Student: What is the target?

Tutor: The lasso peptide biosynthesis B2 protein from Sphingomicrobium, or possibly one domain of it.

Student: Here are the sequences, each numbered sequentially, without antibody numbering.

Target: MRRPPFSVYLEACMALAMARMALLARPSKTHFSASVGGAPASEEQVALIHRTLTAASRRLPFRTLCYEQALAARTMLARRRLSSRLHFGTGKTDGDLTAHVWLTSGERIVVGADEAARHIELARSPEPEA

Starting nanobody: QVQLVESGGGSVQAGGSLRLSCVASGDIRSLFALGWFRQAPGKEREGVAALWRIVGATYYADSVKGRFTVSLDNAKNTVYLQMNSLKPEDTALYYCAAQDPTGGLTIRPNKEYYWGQGTQVTVSA

Where is the site?

Tutor: It spans the target's helix and loop around Leu23 to Ser28, a helix bearing Tyr67, and strands and a loop from Phe88 to Val101. Every structure and effect here comes from computation, not measurement.

Student: The first step puts isoleucine in place of Val55, in CDR2. Does predicted binding rise?

Tutor: No, it falls. Valine nestles against the target's Phe32, Phe88 and Ala123, perhaps leaving little spare room. The variant cannot be placed with confidence, so that explanation is tentative.

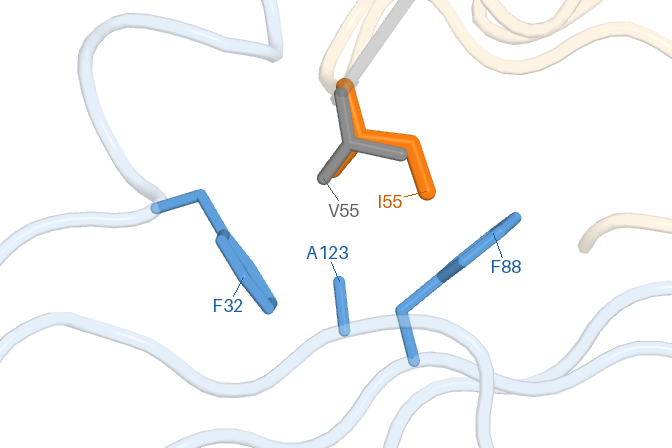
Isoleucine in place of Val55, overlaid on the earlier pose by target Phe32, Phe88 and Ala123, with the old side chain gray, the new orange and target residues blue. Each close-up shows one of several predicted models, with close polar atoms joined by dashes; only those that persist from model to model count as bonds in the text.

Student: What is predicted for leucine in place of Arg53, in CDR2?

Tutor: Improvement. Both residues only graze target Lys29, which explains little. The pose shifts, however: binder Trp52 reaches target Leu97, and binder Tyr59 hydrogen-bonds to Asp94 and the Gly95 backbone. This becomes the running best.

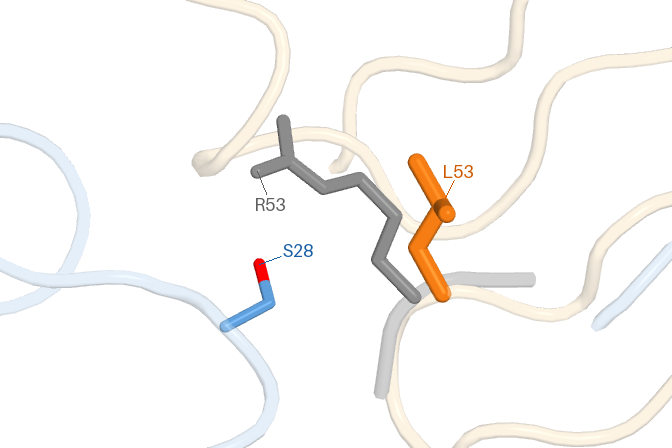
Leucine in place of Arg53, with target Ser28.

Student: Is phenylalanine in place of Ser30, in CDR1, a predicted gain or loss?

Tutor: Seemingly a gain, and it is kept. The backbone hydrogen bond to target Ser28 persists, while the ring lies across Leu24 through Pro27. A longer side chain may suit this spot better than serine.

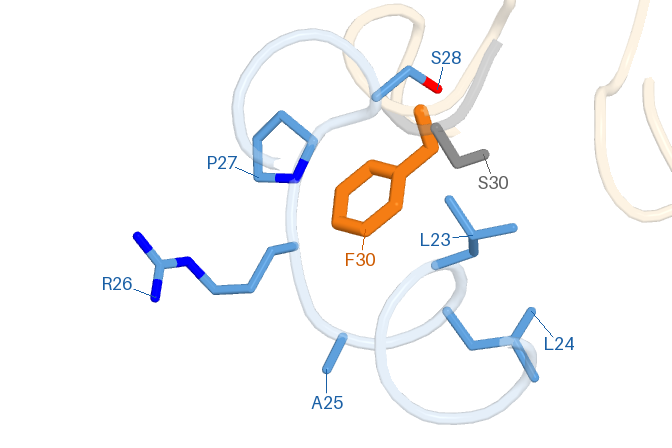
Phenylalanine in place of Ser30, beside target Leu23 through Ser28.

Student: Next come glutamine in place of Arg29, histidine in place of Phe30 and, in CDR3, leucine in place of Pro101. Does modelled binding rise?

Tutor: No, it falls. Gln29 trades contacts with target Pro27 and Ser28 for a hydrogen bond to Leu24's backbone, and His30 loses the ring's packing. Leu101 swaps packing against target Tyr67 for a backbone bond, and touches Cys66 and His100. No single replacement can be blamed.

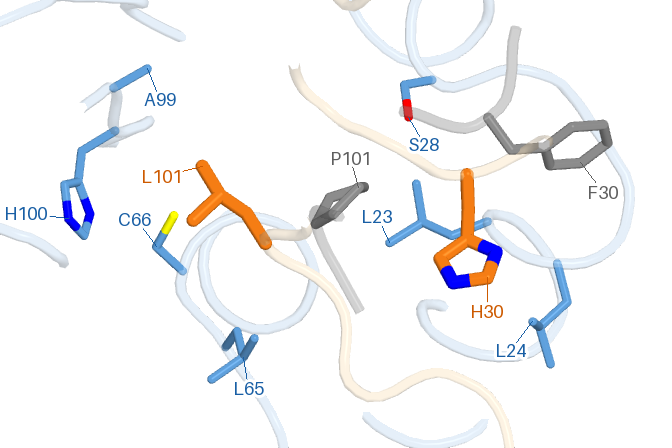
Histidine in place of Phe30 and leucine in place of Pro101, near target Leu24, Ser28, Cys66 and His100.

Student: What is the prediction for tyrosine in place of Trp52, leucine in place of Thr102 and alanine in place of Pro109?

Tutor: Improvement. Tyr52 retains tryptophan's packing against target Phe88, Thr90, Leu97, Ala99 and Leu122, and adds a hydrogen bond to Leu97's backbone. Leu102, in CDR3, gives up a backbone bond to target Arg20 but spreads from Leu23 onto Arg20, Leu24 and Glu68. Position 109 has no lasting contact either way. Credit cannot be divided, and all three join the running best.

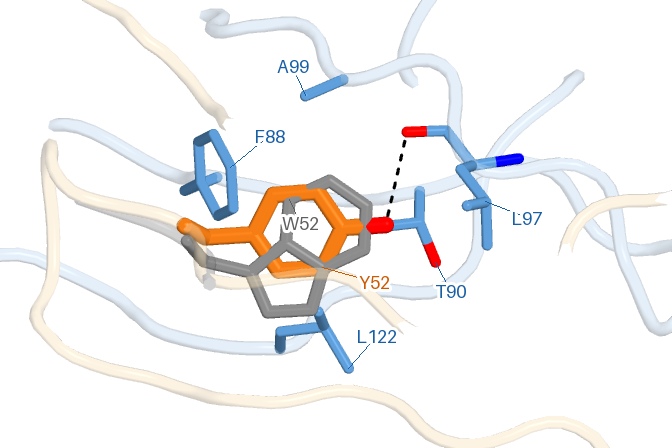
Tyrosine in place of Trp52, among target Phe88, Thr90, Leu97, Ala99 and Leu122.

Student: Is tyrosine in place of Ile54, in CDR2, an expected gain or loss?

Tutor: Seemingly a large loss. Isoleucine sits among the target's Ser28, Phe32, Tyr67 and Phe88. Tyrosine exchanges Phe32 for Lys29, and CDR1 loses backbone bonds to Ser28. The ring probably fits this hydrophobic hollow poorly.

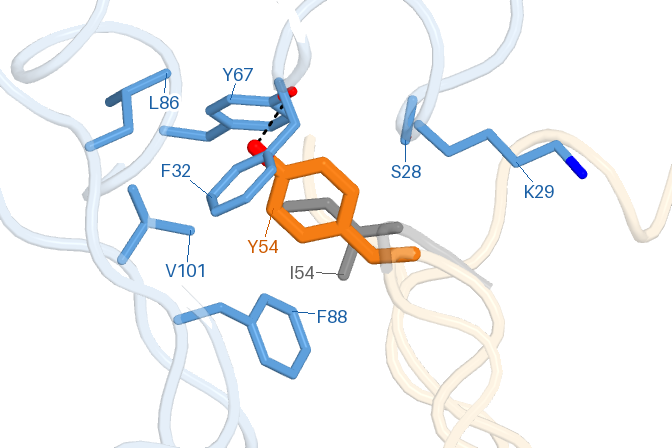
Tyrosine in place of Ile54, among target Ser28, Lys29, Phe32, Tyr67 and Phe88.

Student: Does predicted binding rise with asparagine in place of Leu31, in CDR1?

Tutor: No, it falls. The backbone bond to target Ser28 fades to a faint touch, and binder Tyr59 loses its hydrogen bonds. Since leucine's contact is through its backbone, its side chain may help by shaping the loop.

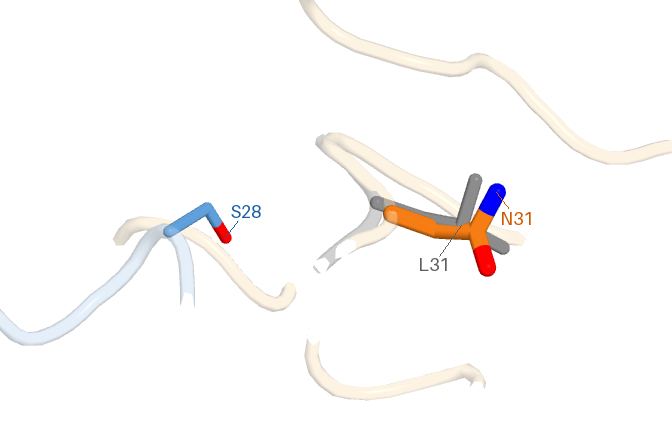
Asparagine in place of Leu31, beside target Ser28.

Student: What effect is computed for isoleucine in place of Leu102?

Tutor: Negligible. Isoleucine misses target Glu68 but still covers Arg20, Leu23 and Leu24, so either hydrophobic shape appears adequate. Leucine stays.

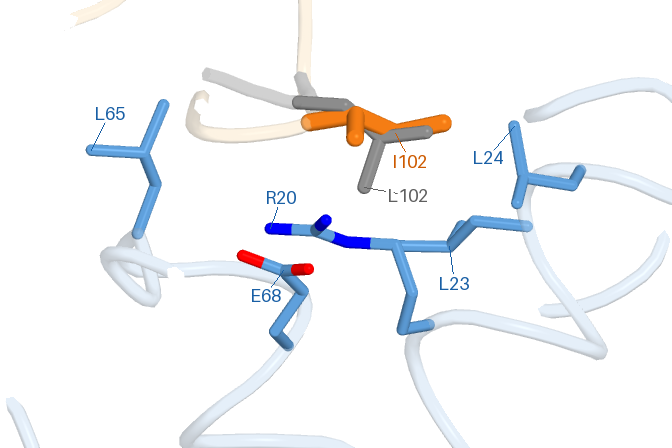
Isoleucine in place of Leu102, near target Arg20, Leu23, Leu24 and Glu68.

Student: Is methionine in place of Leu105, in CDR3, a predicted gain or loss?

Tutor: Seemingly neither. Both nonpolar side chains rest against target Phe62, and the running best stands.

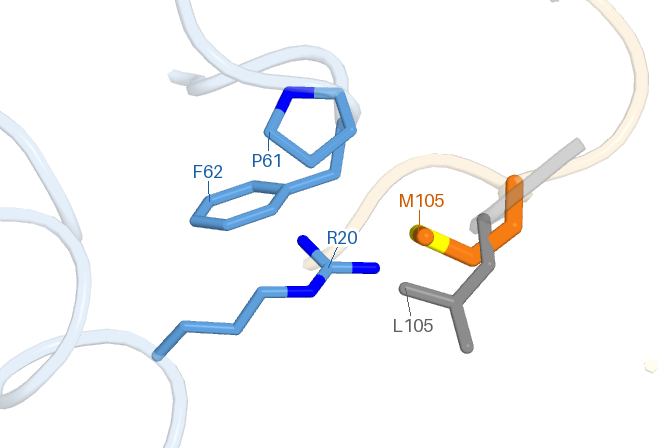
Methionine in place of Leu105, near target Pro61 and Phe62.

Student: Does modelled binding rise with arginine in place of Phe30?

Tutor: No, it stays about flat. The backbone bond to target Ser28 survives, but the packing across Leu24 through Pro27 goes. That packing therefore seems dispensable, and the contacts don't fully explain phenylalanine's advantage over serine. Phenylalanine remains.

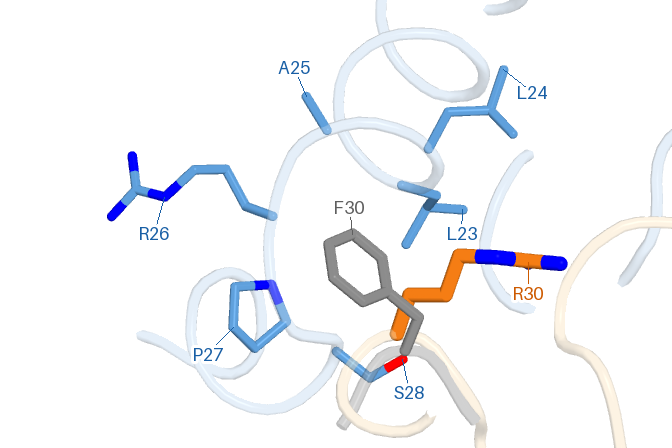
Arginine in place of Phe30, beside target Leu23 through Ser28.

Student: Give a one-word prediction for alanine in place of Ile54, phenylalanine in place of Tyr59 and glycine in place of Leu102.

Tutor: Decline, and a steep one. Ala54 no longer reaches the target's Phe32 or Tyr67. Phe59 lacks the hydroxyl for bonding to Asp94 and Gly95, and Gly102 trades its packing for a backbone bond to Arg20. Lost hydrophobic contact is a plausible cause, but no replacement is isolated.

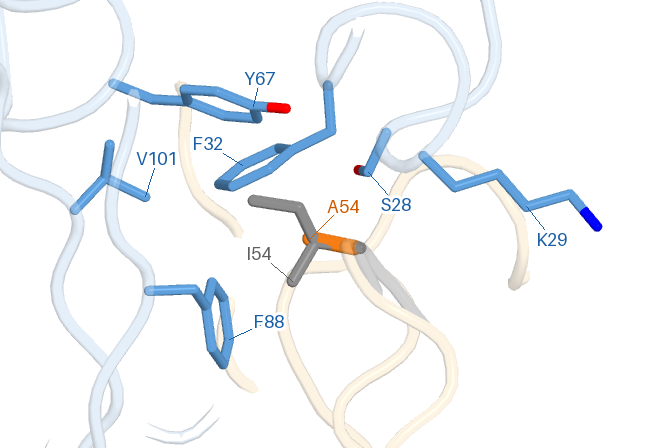
Alanine in place of Ile54, near target Ser28, Phe32, Tyr67 and Phe88.

Student: Is alanine in place of Glu112, in CDR3, an expected gain or loss?

Tutor: Seemingly a wash. Glutamate's contact with target Leu65 disappears, apparently at little cost. The running best is unchanged.

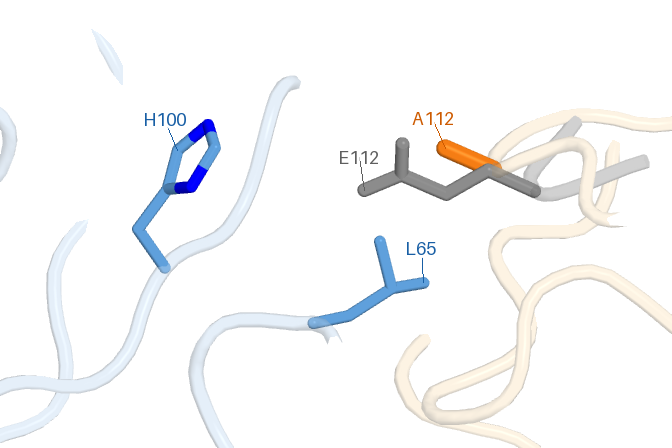
Alanine in place of Glu112, with target Leu65 and His100.

Student: Now take tyrosine in place of the binder's Phe32, in CDR1, with valine in place of Tyr59 and isoleucine in place of Leu102. Does predicted binding rise?

Tutor: No, it stays about level, so none is kept. Tyr32 still touches target Cys66, Tyr67 and Val101, adding Phe88 and a hydrogen bond to Tyr67's backbone. Val59 loses tyrosine's hydrogen bonds but holds target Leu97 and gains Leu122, while Ile102 retains only Leu23 and Leu24. Gains may offset losses, or each change may matter little.

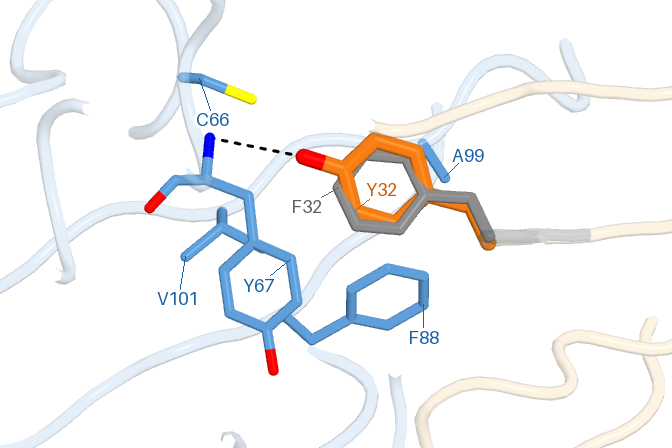
Tyrosine in place of binder Phe32, near target Cys66, Tyr67, Phe88 and Val101.

Student: What is predicted for tryptophan in place of the binder's Phe32?

Tutor: Decline. The larger ring reaches target Phe88, Ala99 and His100 but leaves Val101, and binder Leu31 loses its bond to Ser28. The extra bulk may displace its neighbors.

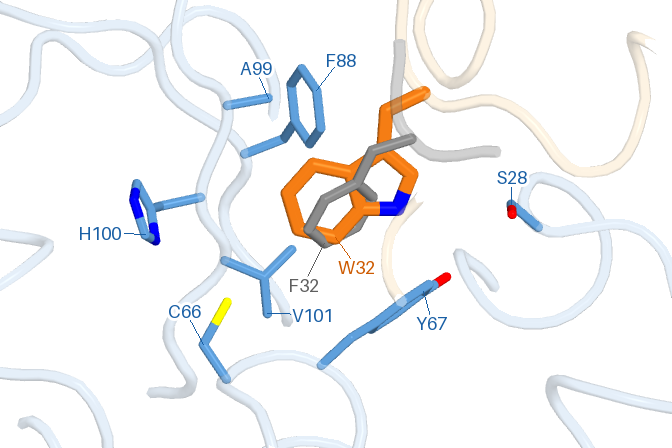
Tryptophan in place of binder Phe32, among target Cys66, Tyr67, Phe88, Ala99 and His100.

Student: Is arginine in place of Ile54 a predicted gain or loss?

Tutor: Seemingly a heavy loss. Arginine abandons the target's Ser28, Phe32 and Phe88, touching only Pro27 and Tyr67. The pose shifts and CDR1 loses backbone bonds to Ser28. A long, charged side chain probably cannot settle into the hollow.

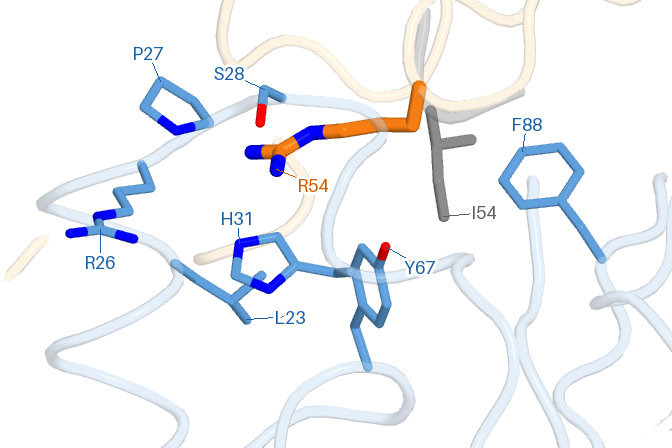
Arginine in place of Ile54, near target Pro27, Ser28, Tyr67 and Phe88.

Student: Which design is best overall?

Tutor: The one from the fifth step, carrying Phe30, Tyr52, Leu53, Leu102 and Ala109. It is predicted to bind far better than the start, with a confidently modelled interface.

Final sequence: QVQLVESGGGSVQAGGSLRLSCVASGDIRFLFALGWFRQAPGKEREGVAALYLIVGATYYADSVKGRFTVSLDNAKNTVYLQMNSLKPEDTALYYCAAQDPLGGLTIRANKEYYWGQGTQVTVSA

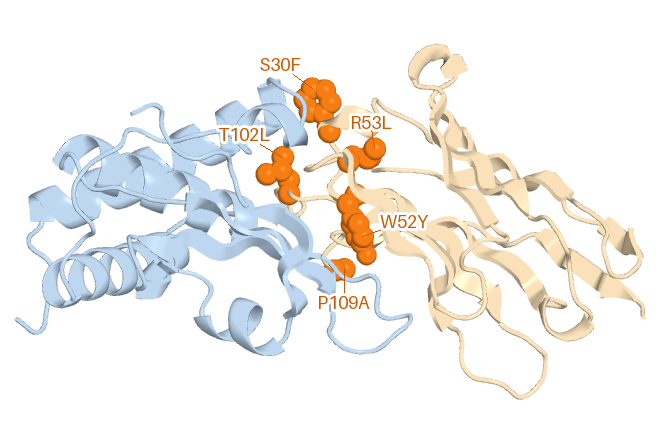
The final complex, target pale blue and binder pale orange, with side chains that differ from the start as orange spheres.

Student: What does this target want from a binder?

Tutor: The predictions favor compact hydrophobic side chains, binder Ile54 and Val55, against the target's Phe32 and Phe88. Around them, they favor an aromatic at binder position 52 over target Leu97 and Ala99, phenylalanine or perhaps tyrosine at 32 against target Tyr67, and leucine or isoleucine at 102 against target Leu23 and Leu24. Leucine is preferred to arginine at 53, and phenylalanine to serine at 30, where arginine does about as well. Binder positions 105 and 112 tolerate the replacements tried.

They disfavor extra bulk at binder positions 54 and 55, arginine at 54, tryptophan at 32 and asparagine at 31. Several of these setbacks coincide with CDR1 losing backbone hydrogen bonds to target Ser28, so those bonds look worth preserving.